Shaping a nanobody against a DUF922 protein

How does a binder grip a surface that mixes opposite charges with strand backbone? This site on a DUF922 domain-containing protein from Novosphingobium offers an aspartate-rich loop, a stretch of strand, and helical positions bearing both acids and arginines. Burying such groups costs them their water, so each needs a suitable partner.

Target: MAGRAALPPEQDDRVTFVYYDVAGRDAEAIRAAMDRLRPIDPADGQPYDALTSWRIDWRWDGNGRGQCDLGTTRVIFSATITFPRLDPAGVPPTVLAEWNRFVRGLREHELQHVRHAMERLPEIDRAVRTATCETANARGEAVLERIRARDRAFDAETRHGLASGVRFPG

Starting nanobody: QVQLQESGGGLVQPGGSLRLSCIASGRNISTYDMGWFRQVPGKERTFVSGIRGSGDTTYYVNSVKGRFTISRDRAKNTVYLQMNSLKPEDTAVYYCAAVMGSRVPGYWGQGTQVTVSS

Structure prediction before any mutation:
Amino acid sequence: MAGRAALPPEQDDRVTFVYYDVAGRDAEAIRAAMDRLRPIDPADGQPYDALTSWRIDWRWDGNGRGQCDLGTTRVIFSATITFPRLDPAGVPPTVLAEWNRFVRGLREHELQHVRHAMERLPEIDRAVRTATCETANARGEAVLERIRARDRAFDAETRHGLASGVRFPG
Amino acid sequence: QVQLQESGGGLVQPGGSLRLSCIASGRNISTYDMGWFRQVPGKERTFVSGIRGSGDTTYYVNSVKGRFTISRDRAKNTVYLQMNSLKPEDTAVYYCAAVMGSRVPGYWGQGTQVTVSS
């Protein structure tokens, strides 16, 4: 495992896209469908065109004497991106082009959240392995908080993608 | 693994109160964003209340503002929803949700039924 080259997030089978399907014959109708169907942030209750969730768990075995064996640490990762998908039937070519530009930027924005998590998996592994049984979970959680802080800074810097032109219609 | 378990639901008359609890096991969730959702059969889950893990900021859907209060006890690894002045339209299964990362729940509880009727 440790010696294998990392796959890009879009090719990693631990990363799953879950689509909500939208339709419409012009940008206004598509926007209205998206507004009706888009996911809700569970903390603030606000809707967003796409949302990313990642999970990182870690586990270890006992050493046969009732103690933890942090040398057996395994880090487990998964991510889900909830993302819009447009039915192209009856959509004018200019609207499709605008849509394709939008989803390209939106996809890159959401994949960056996945990268923030994936790039720190070795750090979590090391933090847990080098801890004590009493501190191992706290050490892992500290790395998770750094990932969350990076995600918050990223969304603030990009205004959830708006600063980089991720809007529809736009 | 994080497991979330809700409790505290039940049958109550209009104007009554209930306190829901969401206890996490397997991991310390004291820094996670947490939310409460509710679901009426045949409809989608809808947001009720949330609390940010990095700070104390709380959020409420307009229909529960002033009546419901979300809070957490970090030492008990527990999030609460205090529900006052309950109305029949608050009848639903209430779910606790935890966000380990980014903005979609990674973990959901099993749900607890709240019924408000005469």

All structures and effects on binding here are computed, not measured. Numbering is sequential along each chain, not an antibody scheme. Substituted residues are the binder's and their partners the target's. Each variant is made from, and compared with, the running best.

In CDR1, Tyr32 hydrogen-bonds to Glu141 and rests against it and Arg148. How does Tyr32 to Phe alter the interaction? Prediction: it is greatly diminished. No reliable pose emerges. Phenylalanine lacks the hydroxyl, suggesting that Glu141 needs a hydrogen-bond donor.

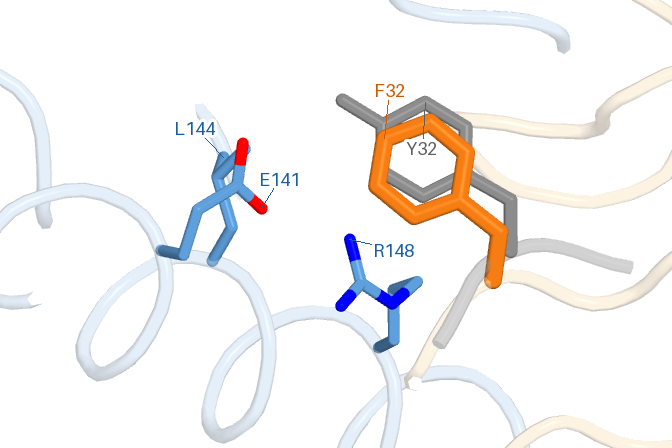
Tyr32 to Phe near Glu141 and Arg148, with the old side chain gray, the new one orange and target residues blue. Here and below, any dashes link polar atoms that lie close in one sampled model; the text counts only contacts that most of the models share.

Tyr59 in CDR2 lies against Ala43 and Asp44, and Pro105 in CDR3 against Pro42. Do Tyr59 to Thr and Pro105 to Asp impair binding? Prediction: yes, severely. The binder cannot be placed confidently. Losing a ring or adding acid near an acidic loop could each be responsible.

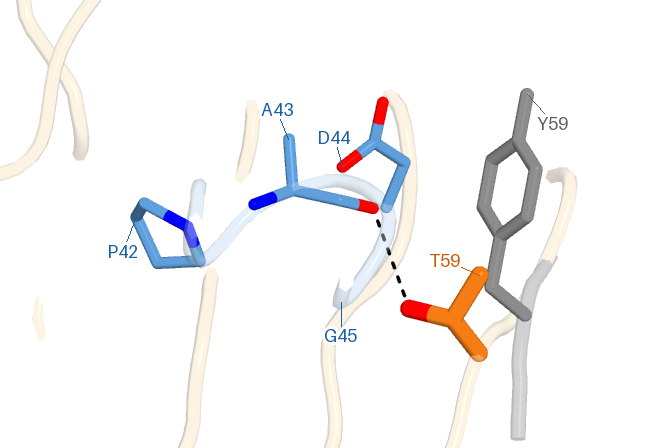
Tyr59 to Thr beside Ala43 and Asp44.

Ser102 in CDR3 touches Thr52. Would Ser102 to Val, with Tyr59 to Trp over Ala43 and Asp44, change binding? Prediction: yes, it is weaker. The pose is uncertain, and neither substitution can be singled out.

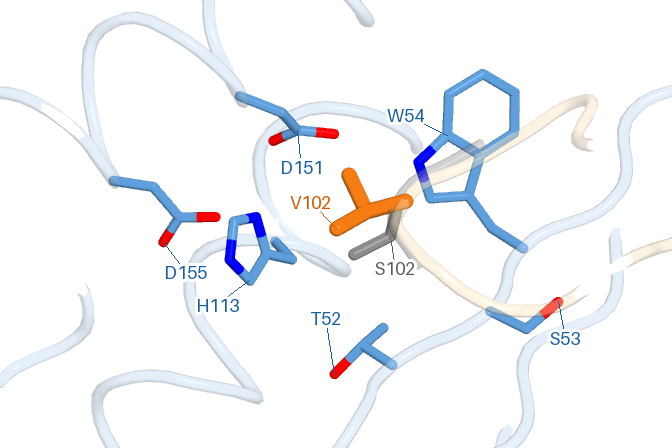
Ser102 to Val near Thr52 and Trp54.

Arg52 in CDR2 forms salt bridges with Asp41 and Asp44. Is Arg52 to Pro neutral? Prediction: no, it is highly detrimental. No dependable pose results. Proline removes the charge and may distort the binder's backbone.

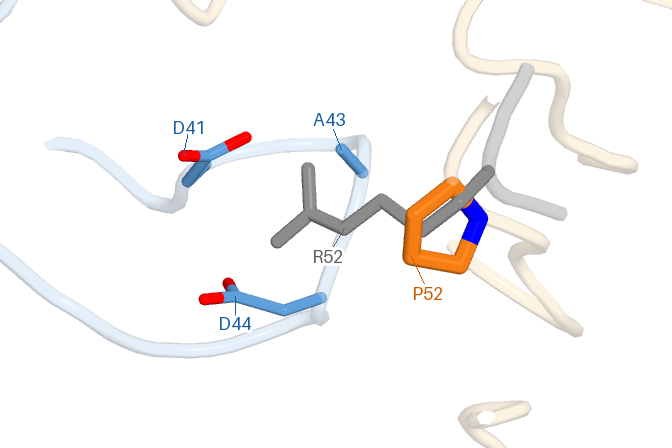
Arg52 to Pro near Asp41 and Asp44.

Asp33 in CDR1 touches Ala43, while Gly101 in CDR3 bonds backbone to backbone with Trp54. Would ordering Asp33 to Tyr with Gly101 to Pro give us a better binder? Prediction: no, a much worse one. The placement is unreliable. Proline cannot donate a backbone hydrogen bond, though the tyrosine's bulk may also matter.

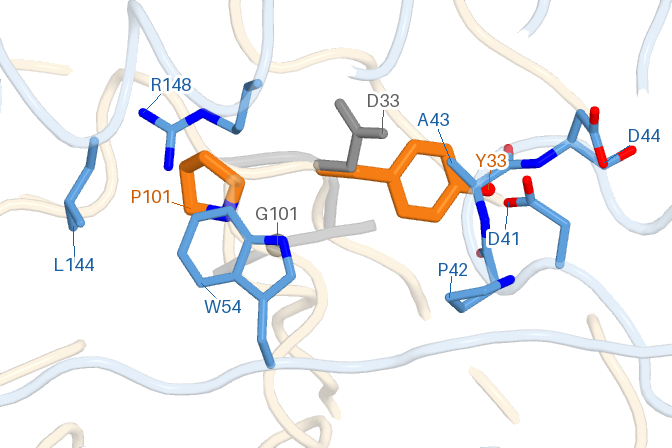
Gly101 to Pro and Asp33 to Tyr, overlaid on the running best's pose near Trp54 and Ala43.

Recall Tyr32, bonded to Glu141 and touching Arg148. How does Tyr32 to Trp alter the interaction? Prediction: it is greatly enhanced, and this variant becomes the running best. Tryptophan keeps the Glu141 bond, although the binder's Tyr107 loses its bond to Asp57. The indole may present its donor more favorably, but the contacts do not explain so large a gain.

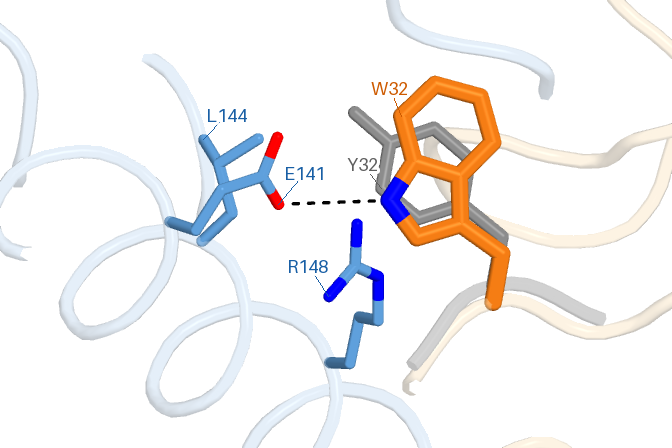
Tyr32 to Trp beside Glu141 and Arg148.

Ser102 now touches Thr52 and hydrogen-bonds to its backbone. Does Ser102 to Asn impair binding? Prediction: yes, severely. Asparagine bonds to Thr52, Trp54 and Asp151, but the binder's Arg52 loses its Asp41 salt bridge and its contact with Ala43. Local gains may come at the price of fit elsewhere.

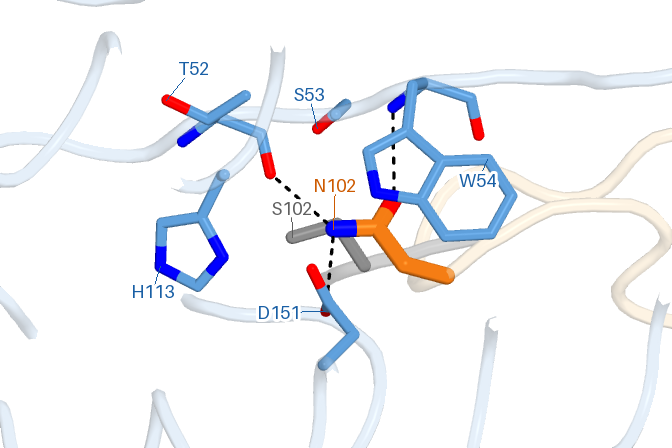
Ser102 to Asn among Thr52, Trp54 and Asp151.

Arg103 in CDR3 forms salt bridges with Asp41 and Asp155 and hydrogen bonds with Tyr48 and His160. Would Arg103 to Leu bind any differently? Prediction: yes, far more weakly. Leucine still touches Asp41 and Leu51 and keeps a backbone bond to Thr52, but all four polar side-chain links vanish. This acidic spot appears to need positive charge.

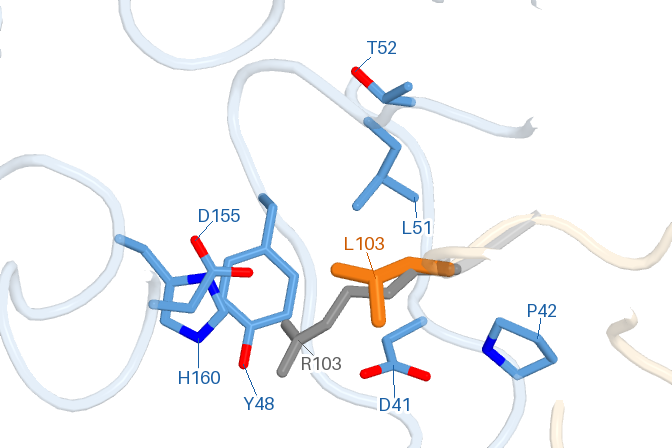
Arg103 to Leu among Asp41, Tyr48, Leu51 and Asp155.

Thr31 in CDR1 hydrogen-bonds to Arg148, and the backbone of Gly106 in CDR3 to Arg55. Are Thr31 to Tyr and Gly106 to Trp together neutral? Prediction: no, they are detrimental. Tyrosine only grazes Glu145 and Arg148, and tryptophan meets Pro42. Both original bonds go, as do those from the binder's Gly101 to Trp54 and Arg103 to Tyr48. The added bulk may displace CDR3.

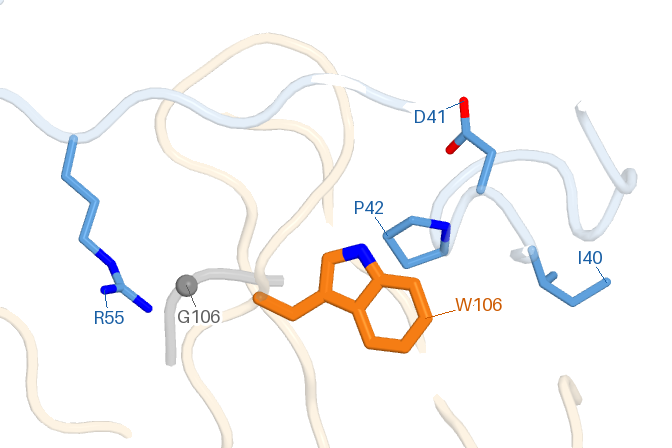
Gly106 to Trp near Pro42 and Arg55.

Arg27 in CDR1 bridges Asp57 and Glu141 and touches Trp58; Ser54 in CDR2 skims Arg152. Would ordering Arg27 to Lys with Ser54 to Leu give us a better binder? Prediction: no, a much worse one. Lysine pairs with Asp57 alone, and leucine rests against Arg152. Arginine's broad head may span two acids better, but the leucine could share the blame.

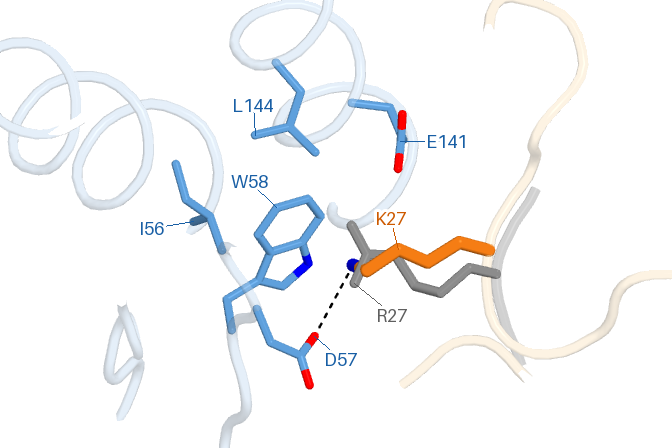
Arg27 to Lys near Asp57, Trp58 and Glu141.

Arg52 still pairs with Asp41 and Asp44, and Tyr107 in CDR3 lies against Arg55. How do Arg52 to Tyr and Tyr107 to Leu alter the interaction? Prediction: it is greatly diminished. No trustworthy pose is found, so the lost charge and the lost ring cannot be weighed separately.

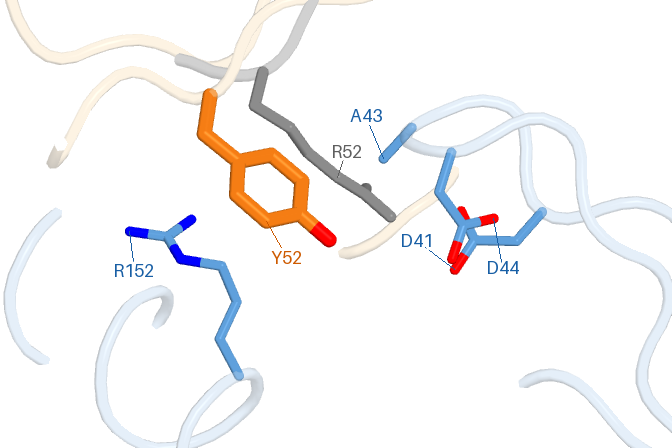
Arg52 to Tyr near Asp41, Asp44 and Arg152.

Does Arg52 to His alone, facing those same aspartates, impair binding? Prediction: yes, severely. Histidine merely brushes Ala43 and both salt bridges disappear, although the binder's Asp33 gains one with Arg152. Histidine is probably too short and too seldom charged to stand in.

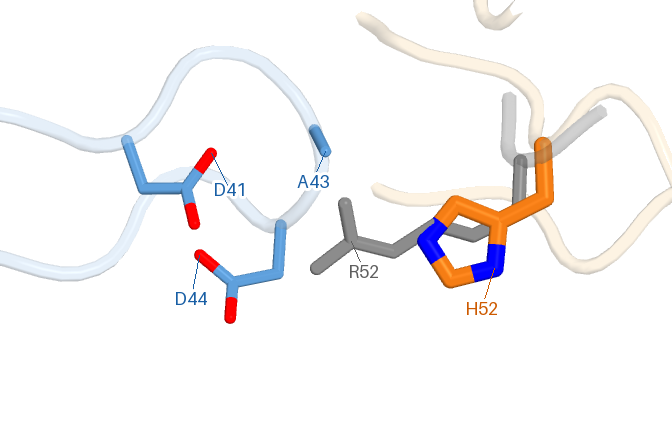
Arg52 to His near Asp41, Ala43 and Asp44.

Ser102 remains bonded to the Thr52 backbone. Would Ser102 to Val alone bind any differently? Prediction: yes, more weakly. Valine touches His113 and Asp151 instead, and the binder's Arg103 loses its bonds to Thr52 and Tyr48. A branched, nonpolar side chain seems to disturb pairing with the strand.

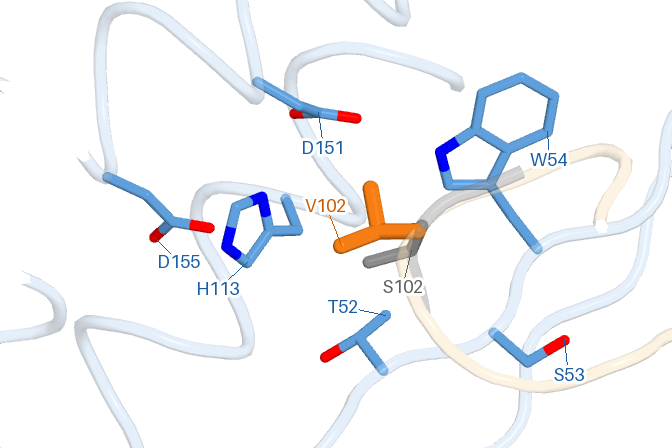
Ser102 to Val among Thr52, His113 and Asp151.

Val99 in CDR3 sits against Pro42. Is Val99 to Leu neutral? Prediction: no, it is beneficial, and we carry it forward. Leucine reaches both Pro42 and Ala43, plausibly covering this nonpolar patch better. Elsewhere, the binder's Asp33 and Phe47 leave Ala43, its Thr31 gains a backbone bond to Arg148, and its Arg52 approaches Arg152 despite their like charges.

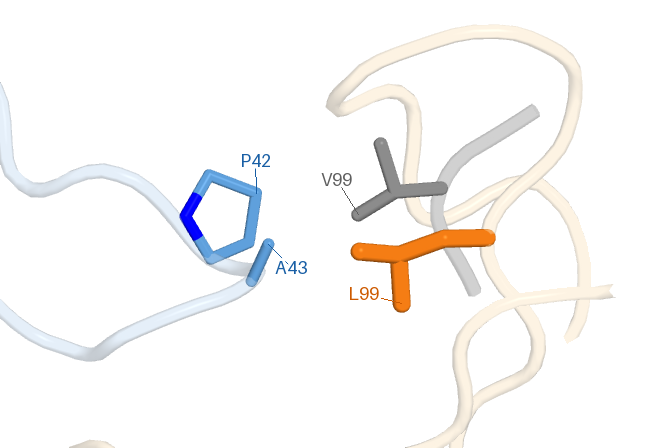
Val99 to Leu beside Pro42 and Ala43.

Trp32 hydrogen-bonds to Glu141. Would ordering Trp32 to Tyr give us a better binder? Prediction: no, a much worse one. Tyrosine hardly reaches Glu141 or Arg148, and the binder's Arg103 loses a salt bridge with Asp151. Having a donor seems insufficient; its placement probably matters too.

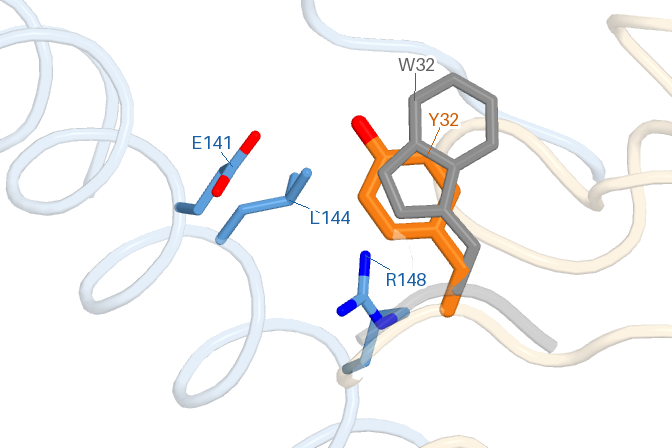
Trp32 to Tyr near Glu141 and Arg148.

Thr31 bonds through its backbone to Arg148, and Ser54 now hydrogen-bonds to Glu145 and Arg152. How do Thr31 to Glu and Ser54 to Glu alter the interaction? Prediction: it is greatly diminished. Glu31 keeps the backbone bond. Glu54 pairs with Arg152 but sits close to Glu145, where repulsion may outweigh the gain, though neither substitution is tested alone.

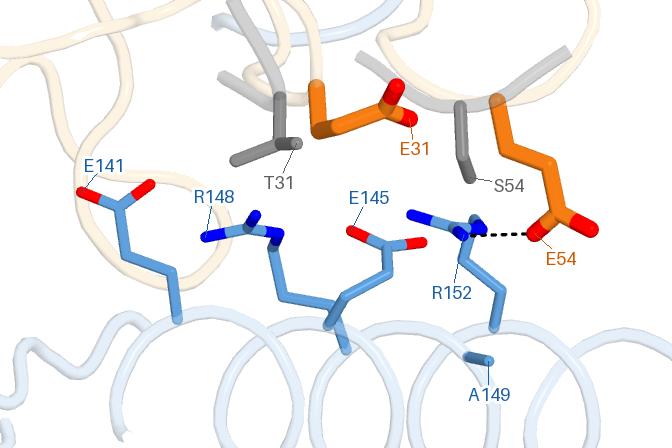
Ser54 to Glu and Thr31 to Glu near Glu145, Arg148 and Arg152.

Ser102 now bonds to Asp151 and the Trp54 backbone, while Val104 in CDR3 touches Ser53 and Trp54. Do Ser102 to Asn and Val104 to Ser impair binding? Prediction: no, they improve it, and both are kept. Asparagine adds side-chain bonds to the backbone of Thr52 and Trp54, and serine bonds to Arg55, although the binder's Arg103 loses its Asp151 salt bridge. Asparagine alone fared badly earlier, so Ser104, the intervening Leu99, or both may let the loop accommodate it.

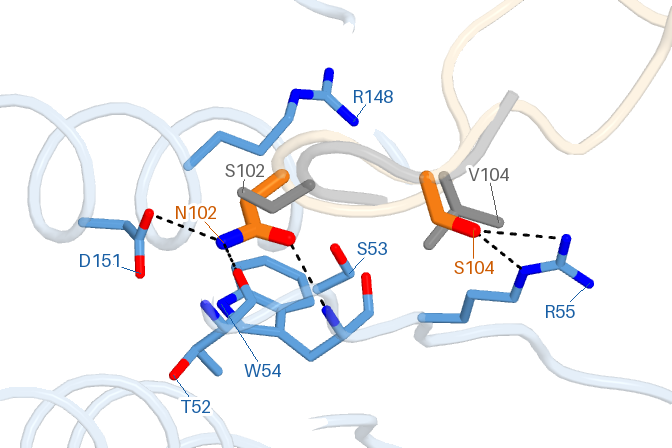
Ser102 to Asn and Val104 to Ser near Thr52, Trp54, Arg55 and Asp151.

Gly101 now only skirts Trp54, Arg55 and Arg148. Would Gly101 to Glu bind any differently? Prediction: yes, far more weakly. No convincing pose remains. Despite the nearby arginines, the loop may need glycine's small size or flexibility, which would also fit the earlier proline variant.

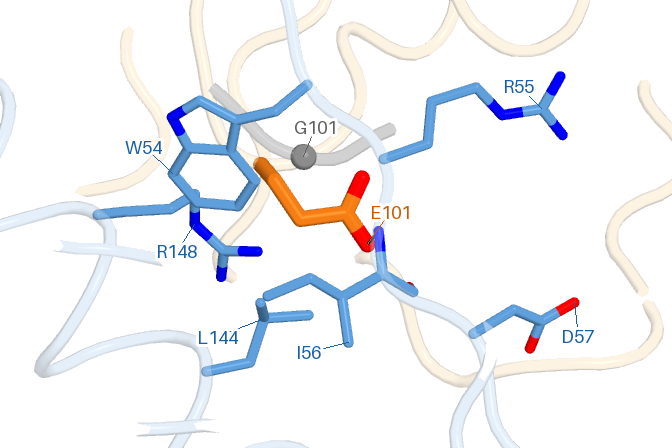
Gly101 to Glu near Trp54, Arg55 and Arg148.

The overall best carries Tyr32 to Trp, Val99 to Leu, Ser102 to Asn and Val104 to Ser. It is predicted to bind far better than the starting design, with a confidently modelled interface.

Final nanobody: QVQLQESGGGLVQPGGSLRLSCIASGRNISTWDMGWFRQVPGKERTFVSGIRGSGDTTYYVNSVKGRFTISRDRAKNTVYLQMNSLKPEDTAVYYCAALMGNRSPGYWGQGTQVTVSS

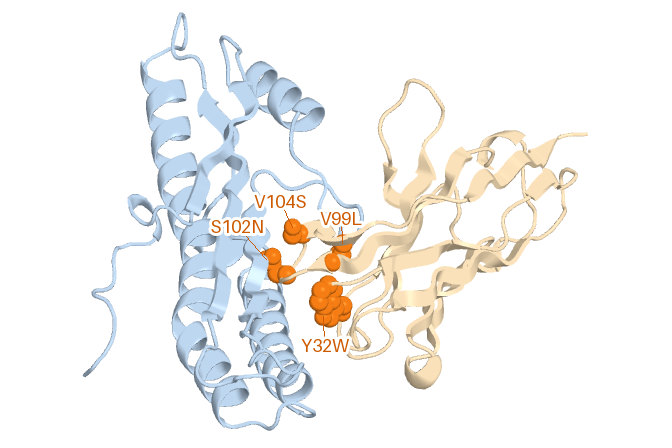
The final complex, with the target pale blue, the binder pale orange and the side chains that differ from the start as orange spheres.

So what does this target want? The predictions favor binder Trp32 as a donor to Glu141, Arg103 between Asp41 and Asp155, and Leu99 at the Pro42 and Ala43 patch. Along the strand they favor Gly101 followed by polar Asn102, the latter only alongside Ser104 and Leu99. Arg27 spanning Asp57 and Glu141, and small, uncharged Ser54 between Glu145 and Arg152, look worth keeping, though both were changed only in pairs. Every replacement of binder Arg52 fared poorly, yet its salt bridges are absent from the final model, so its role there is uncertain.

The predictions disfavor stripping charge from these binder arginines, using smaller aromatic rings at position 32, putting valine at 102 or crowding the CDR3 glycines. They also caution against judging a substitution by its new bonds alone, since neighboring contacts can shift with it.